Binding RAD52 motif-containing protein 1, one substitution after another

A phenylalanine sits on a strand of RAD52 motif-containing protein 1, with leucines and valines nearby and polar and charged residues around them. This patch is the target of an 85-residue minibinder, which meets it with its fourth and fifth helices. Every complex described here is a model, and every binding outcome is computed rather than measured.

The target sequence is: MSLPDTEVLDFKTPMENHKTLFIWNILPNRSEEAVYDLVFKAFSALGLLYLVRVFRNAAGCQPGFYAVVKFYSGSDATRARDATHGRCLFQEVPLKVRICTKQHRGPSFQGQKLTLNSSKCQEVANYYLGFNGWSSHIITLQNISDMEDFDDDAQQMTTAQTKCIKYLCVMEIQFTKHMMCCRGVGLSEELVQDGTDPLNYVLKVGRAQKSATQKAMSDAFQKILLVVLGNGKVFVQRSSELEELDSIIEEELHTQLQVNSVSLSQSECENLSDFSFDTGTMEGIEK

The starting binder, our first baseline, is: SGYLKKLFSKGDSDENEKKAEEVLSTQPFLRKYAKELAKLIKEQKEREVAIIGGKALAENPDREDEVMEEIAILFEIFKIIKRLN

Predicted complex (target, then binder):
Amino acid sequence: MSLPDTEVLDFKTPMENHKTLFIWNILPNRSEEAVYDLVFKAFSALGLLYLVRVFRNAAGCQPGFYAVVKFYSGSDATRARDATHGRCLFQEVPLKVRICTKQHRGPSFQGQKLTLNSSKCQEVANYYLGFNGWSSHIITLQNISDMEDFDDDAQQMTTAQTKCIKYLCVMEIQFTKHMMCCRGVGLSEELVQDGTDPLNYVLKVGRAQKSATQKAMSDAFQKILLVVLGNGKVFVQRSSELEELDSIIEEELHTQLQVNSVSLSQSECENLSDFSFDTGTMEGIEK
Amino acid sequence: SGYLKKLFSKGDSDENEKKAEEVLSTQPFLRKYAKELAKLIKEQKEREVAIIGGKALAENPDREDEVMEEIAILFEIFKIIKRLN
């Protein structure tokens, strides 16, 4: 009996070397941008990509390029290496592809993996669960700027020159086929100087709302694992690592919802659009 | 879930492993993995436990609901032992 390959994915940055491919022997007959597009097209057909980077060969070496491609799935990376090494995909000579065996880690990775932002979480969920496999909705999106601190220092700073706009978002994600849901919490703040014109103030409120919403979505996805079966099915498993925190947070949210009695309005729901600020700039820089 | 909590004790890692194996051995679809699962639970390797649950699902495509019930028991045991650590 042959057991199918099963893989467990989380909603964190893929750090494992075996998910990374190193590609070289790329001819210099195209621009760096063109090479990027060709590498992306060739390897994205083989699995969902986290990262594609293209570099020119060092001075003193043969002219050309090398690339680094990282998958979310180690199984996909292995299949992609096997499918591409020694093949003349987008050029006249064979590409060379290997799985990365060593990776320099900075001190900031003290044994913890970084979480994916909301855009990357949605990309992973859409790929493995399909567009119809999950949905989300806002439980609450609440201005908490005036919620309680006896903060004389902050009050003094606030009244002098700067005020703080703070939002709390609680989001629920539902996994359609699994009769399962999870919740995430996001907090945001924006600083506003006295004398800010009304248009700029409204823009900062919108940024705080969007930021809180995005953080809540990312937090919710941290509470699940994707179990990718060898037969192509994907199952969702609740992570026990965070389940105790969920119980505490849920009880506190029930208390807050009862006390604050905030009803969601359609105008508040209509103002939520999180695609305009999920550009590669924020994802690439913050990594 | 109350019955499962009573089976396990803080500071008795080897006995907890044995008891986890005994419970899992009563589960038709997971019993062939019971020893491996009990060891992985002791070692707190959640991903490896989930992988074996996925293997049981893939091996029994016509019985997914029944396998999922066993997987729920499996992760309840995992959670209980995690709390005792």

Binder Met68, on helix 5, rests against target Phe235. True or false: Met68 to Ile would cost the binder some binding. True, and the predicted loss is large. The design finds no reliable placement, so its contacts cannot explain why, though a shorter, branched side chain may fit the ring poorly. Met68 stays.

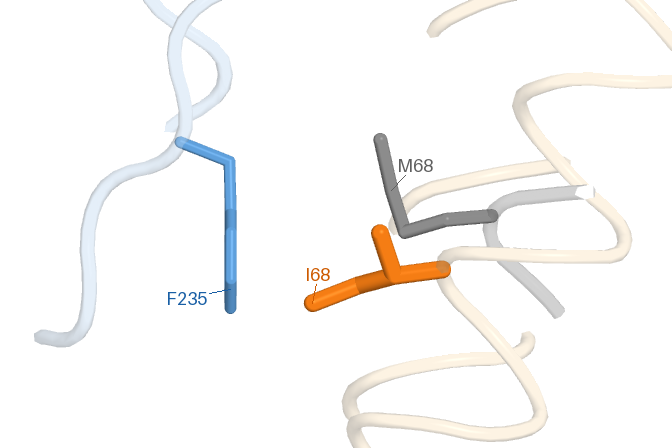
Met68 to Ile beside target Phe235, with the old side chain gray, the new one orange and the target blue. In every panel, a dashed line is a polar contact in that particular model; only those that persist from model to model count as bonds in the text.

Binder Ala50, on helix 4, only grazes target Val8 and Val227. Would Ala50 to Leu bind better or worse than the baseline? Far better, in the prediction. Leucine lies against target Val8, Leu225, Val227 and Gln237, probably filling a largely hydrophobic space that alanine leaves open. Although binder Glu46 and Lys82 give up some contacts, this design becomes the baseline.

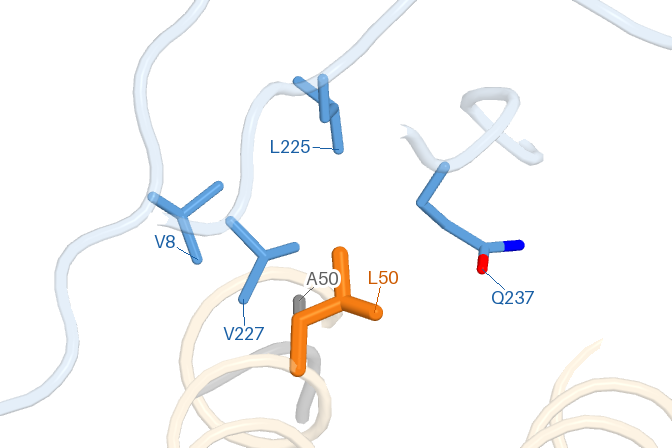
Ala50 to Leu among target Val8, Leu225, Val227 and Gln237.

Binder Glu46 hydrogen bonds to the side chain and backbone of target Ser240, close to the like-charged Glu241. Suppose Glu46 to Thr were present. Would the binder become poorer? Yes, it is predicted to be much poorer. No dependable arrangement emerges, and threonine may simply be too short to reach the serine. Glu46 stays.

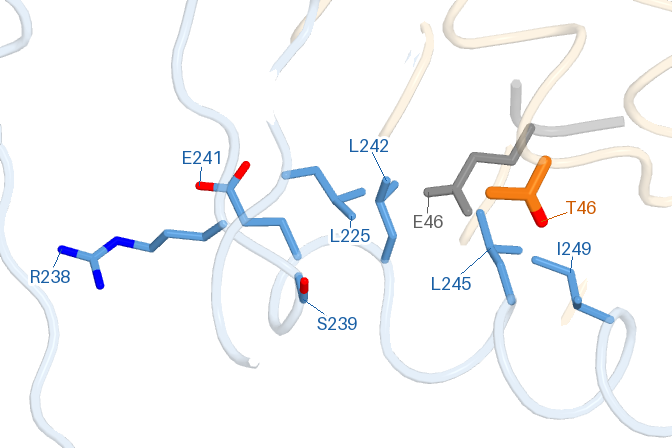
Glu46 to Thr, with target residues including Leu225, Ser239 and Glu241.

In the baseline, binder Phe75 leans on target Ser240. True or false: Phe75 to Met would weaken binding. False; predicted binding improves. Methionine only brushes target Gln237, so the contacts leave the gain unexplained. Met75 joins Leu50 in the baseline.

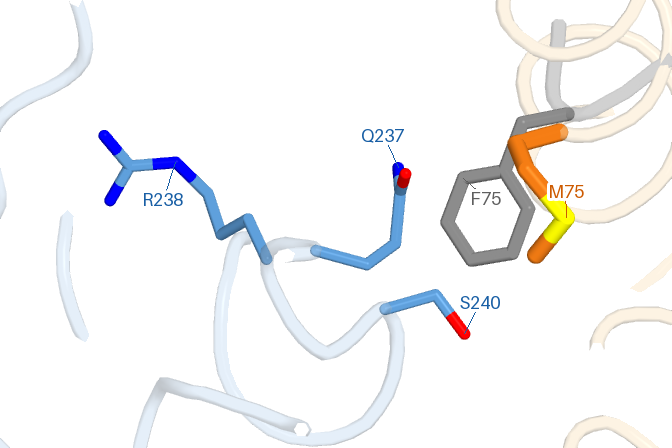
Phe75 to Met near target Gln237, Arg238 and Ser240.

Binder Glu46 still hydrogen bonds to target Ser240. Would Glu46 to Phe bind better or worse? Worse, by prediction. The ring settles against target Leu225, Gln237 and Ser240, and the binder shifts. The added packing apparently cannot repay the lost hydrogen bonds, and the baseline stands.

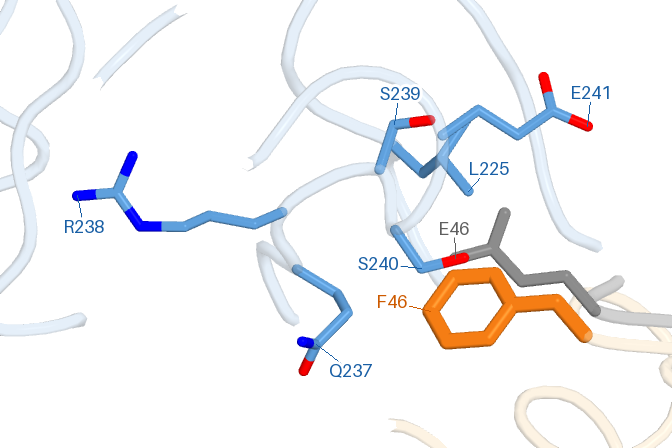
Glu46 to Phe, with target residues including Leu225, Gln237 and Ser240.

Binder Ile51 makes light contact with target Thr6 and Val8. Suppose the design carried Ile51 to Asp. Would it be a poorer binder? Yes, a far poorer one as modelled. It docks differently, with Asp51 hydrogen bonding to target Asn143 and Tyr167 and, through its backbone, to Gln209. A charge may be unwelcome beside Val8 in the original arrangement. Ile51 is kept.

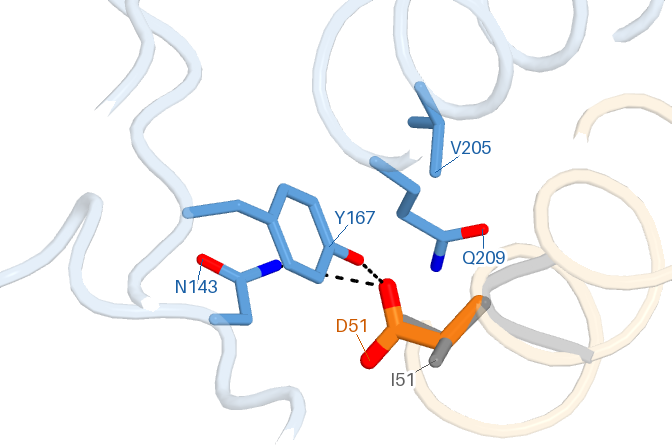
Ile51 to Asp near target Asn143, Tyr167, Val205 and Gln209, with the baseline binder laid onto the variant's pose.

Binder Met68 contacts target Phe235, while binder Lys82 skims Ser240 and Glu241. True or false: Met68 to Arg together with Lys82 to Gly would cost binding. False; predicted binding is about the same. Arg68 still lies against Phe235, perhaps because its long, flexible stem can stand in for methionine, and Gly82 makes no lasting contact. Neither substitution is carried forward.

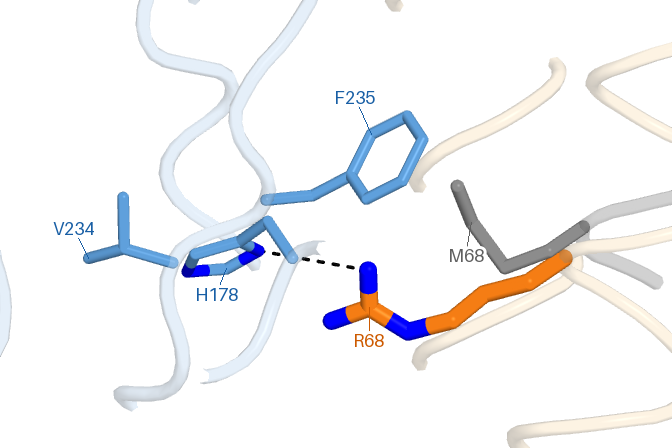
Met68 to Arg near target His178, Val234 and Phe235.

Return to binder Glu46 and its hydrogen bonds with target Ser240. Would Glu46 to Ile bind better or worse than the baseline? The computed result is far worse. Isoleucine touches target Leu225, as binder Leu50 now does; binder Lys82 gains contact with Glu241, and binder Arg47 loses contact with Val8. The missing bonds to Ser240 are the likely cost, and Glu46 remains.

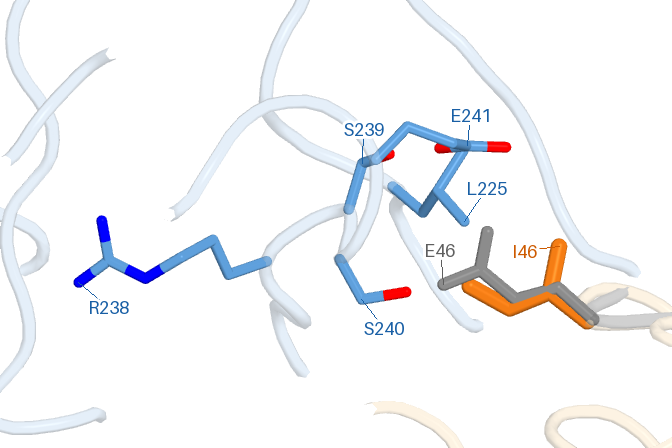
Glu46 to Ile, with target residues including Leu225, Ser239 and Ser240.

Binder Gly54 lies just within reach of target Thr6, Val227 and Leu229, and binder Met75 brushes Gln237. Suppose Gly54 to Lys and Met75 to His were both present. Would binding suffer? Yes, severely in the prediction, and the design has no trustworthy placement. Lysine may crowd a spot where glycine fits, but the two effects cannot be separated. Both are dropped.

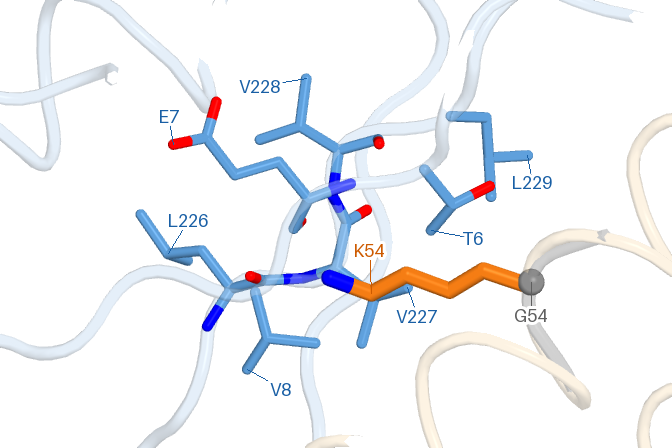
Gly54 to Lys laid onto the baseline's pose, with target residues including Thr6, Val227 and Leu229.

Binder Arg83 forms a salt bridge with target Glu244. True or false: Arg83 to Lys would give up some binding. False; binding is expected to hold about level. Lysine has no steady partner on the target, which suggests that this bridge contributes little. The baseline is unchanged.

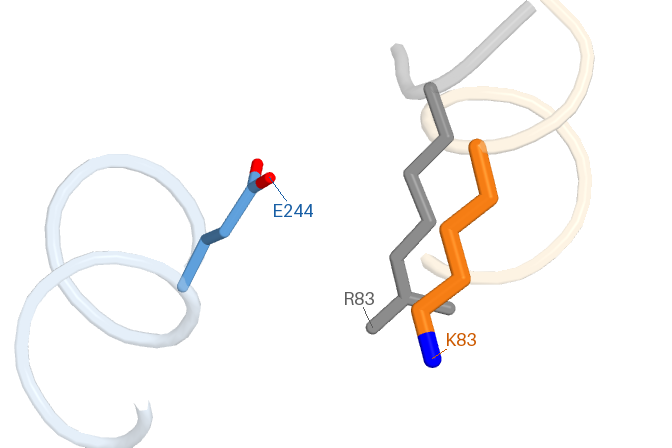
Arg83 to Lys near target Glu244.

Binder Ile51 sits lightly against target Thr6 and Val8. Would Ile51 to Asn bind better or worse? Far worse, as computed. Asparagine grazes target Thr6, Glu7 and Val8, and binder Arg47 gains a hydrogen bond to the backbone of Val8, so the contacts hardly explain the drop. Taken with aspartate, the result suggests that hydrophobic character or helix stability matters here. Ile51 stays.

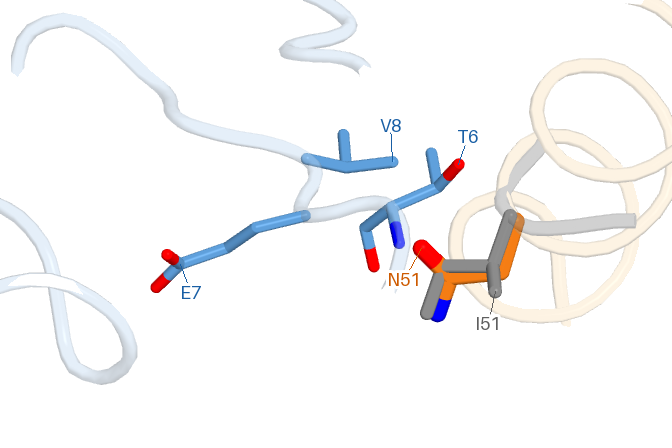
Ile51 to Asn beside target Thr6, Glu7 and Val8.

Binder Lys82 has only glancing contact with target Ser240 and Glu241. Suppose Lys82 to His were made. Would the binder be poorer? No, it is predicted to be about as good as before. Histidine skims the same two residues, so this position probably bears little load. The baseline keeps lysine.

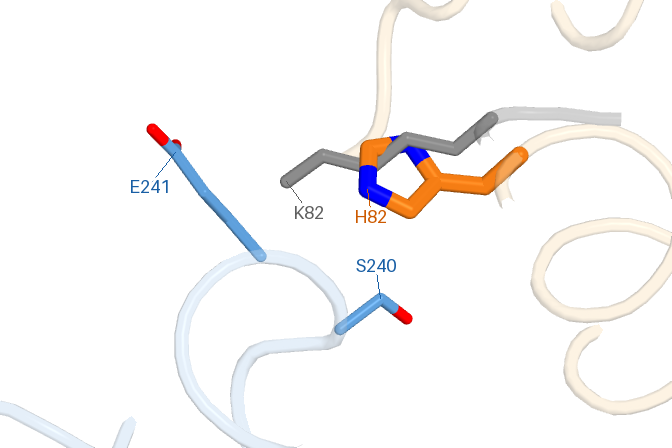
Lys82 to His beside target Ser240 and Glu241.

Binder Leu57 nestles against target Leu229 and Phe235. True or false: Leu57 to Tyr would cost binding. True, with a large predicted loss. The model settles on no convincing complex, and one possibility is that tyrosine's bulky ring and polar hydroxyl fit this hydrophobic spot badly. Leu57 is retained.

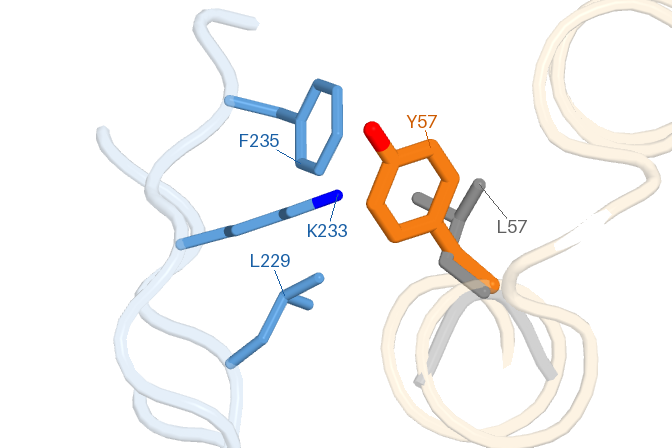
Leu57 to Tyr laid onto the baseline's pose, near target Leu229, Lys233 and Phe235.

Binder Ala58 just reaches target Leu229 and Asn231, and binder Lys79 forms a salt bridge with Glu243. Would Ala58 to Leu with Lys79 to Arg bind better or worse than the baseline? Better, according to the prediction. Leu58 packs against Leu229 and Asn231, while Arg79 keeps the bridge. Fuller packing is a plausible reason, but neither substitution is tested alone. Both enter the baseline.

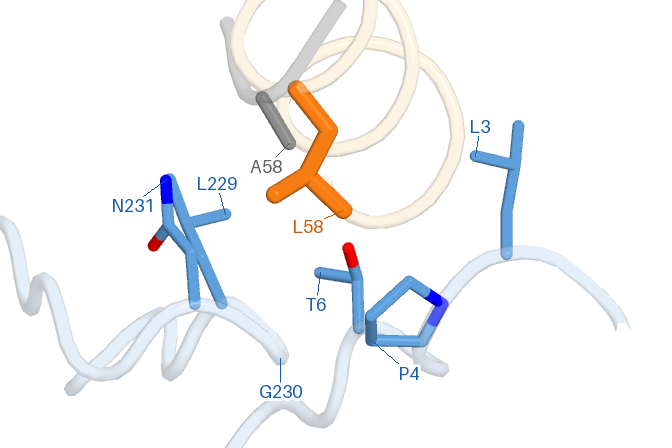
Ala58 to Leu, with target residues including Pro4, Leu229 and Asn231.

Binder Lys82 now rests on target Ser240. Suppose Lys82 to Arg were added. Would the binder become poorer? No, its modelled binding is about the same. Arginine contacts Ser240 and Glu241 and hydrogen bonds to the Ser240 backbone. Binder Glu46 also gains contact with Ser239, and binder Arg79 a hydrogen bond to Ser240. Such polar contacts may do little more than replace water, and the substitution is not kept.

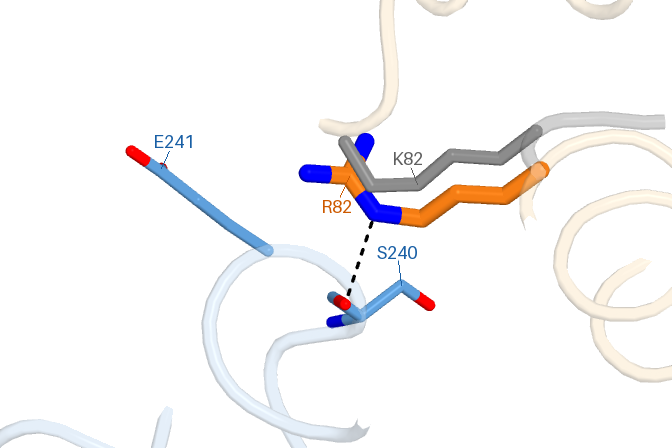
Lys82 to Arg beside target Ser240 and Glu241.

In this baseline, binder Glu46 touches target Leu225 as well as hydrogen bonding to Ser240. True or false: Glu46 to His would reduce binding. True, predicted binding falls. Histidine lies against Ser239 and Ser240 and keeps the backbone hydrogen bond, but the bond to the serine side chain disappears, as does the bridge from binder Arg79 to Glu243. Either loss could contribute. Glu46 stays.

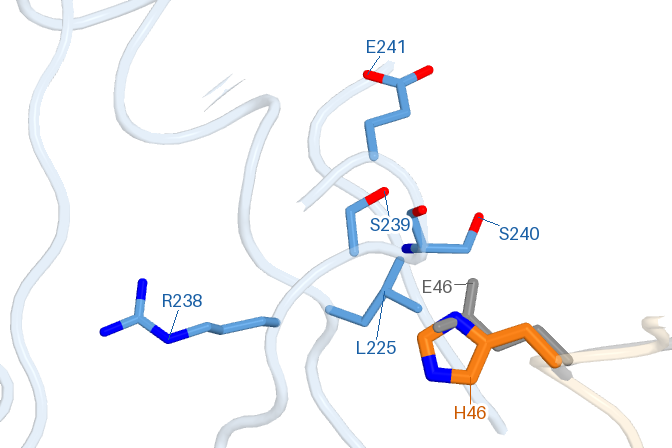
Glu46 to His, with target residues including Leu225, Ser239 and Ser240.

Binder Arg47 lies against target Val8 and Asp10, forming a salt bridge with the latter, close to the like-charged Lys113. Would Arg47 to Leu bind better or worse? Far worse, in the model. Leucine contacts Val8 and Leu225, and binder Leu50 regains Val8, but this packing seems a poor trade for the salt bridge. Arg47 remains.

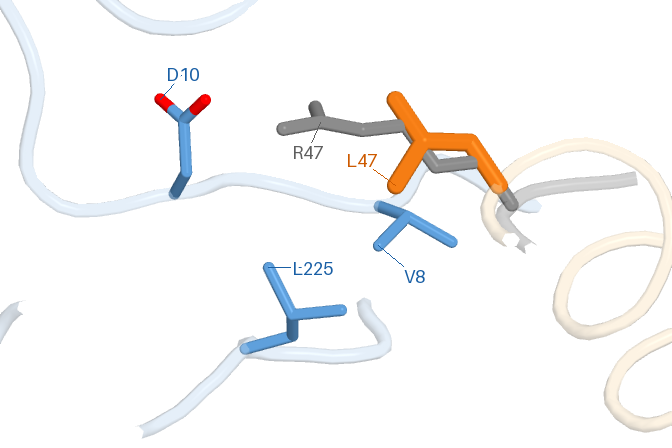
Arg47 to Leu near target Val8, Asp10 and Leu225.

The best design overall carries Ala50 to Leu, Ala58 to Leu, Phe75 to Met and Lys79 to Arg. Its interface is modelled with confidence, and it is predicted to bind far better than the start.

Its sequence is: SGYLKKLFSKGDSDENEKKAEEVLSTQPFLRKYAKELAKLIKEQKEREVLIIGGKALLENPDREDEVMEEIAILMEIFRIIKRLN

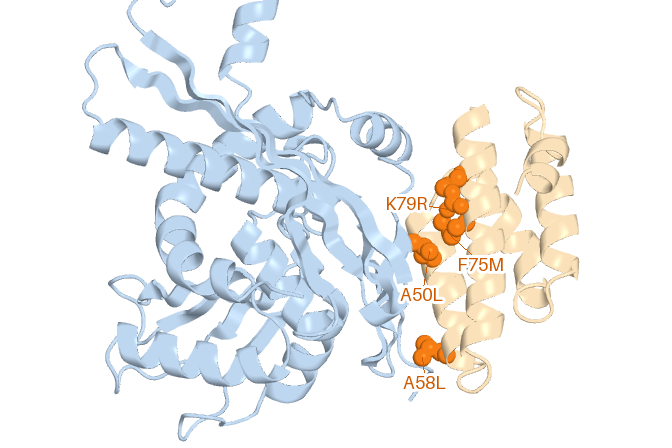
The whole final complex, with the target pale blue, the binder pale orange and the side chains that differ from the start as orange spheres.

What, then, does this target want from a binder? The predictions favor aliphatic side chains over its strands and adjoining loop: binder Leu50 against Val227 and Gln237, the clearest single gain, and Leu57 against Leu229 and Phe235. Binder Leu58 on Leu229 and Asn231 is favored as a pair with Arg79. Position 68 suits a long, flexible chain against Phe235, whether methionine or arginine. Isoleucine is preferred at 51, and methionine over phenylalanine at 75, despite their light contacts.

Around that core, the predictions favor binder Glu46 hydrogen bonding to target Ser240 and binder Arg47 pairing with Asp10. Binder Arg79 and Glu64 bridge to target Glu243 and Lys233, though neither bridge's worth is tested in isolation. Positions 82 and 83 tolerate the substitutions tried. The models argue against trading the polar anchors at 46 and 47 for hydrophobic contact, and against threonine or histidine at 46, small polar residues at 51, tyrosine at 57, isoleucine at 68, and lysine at 54 combined with histidine at 75.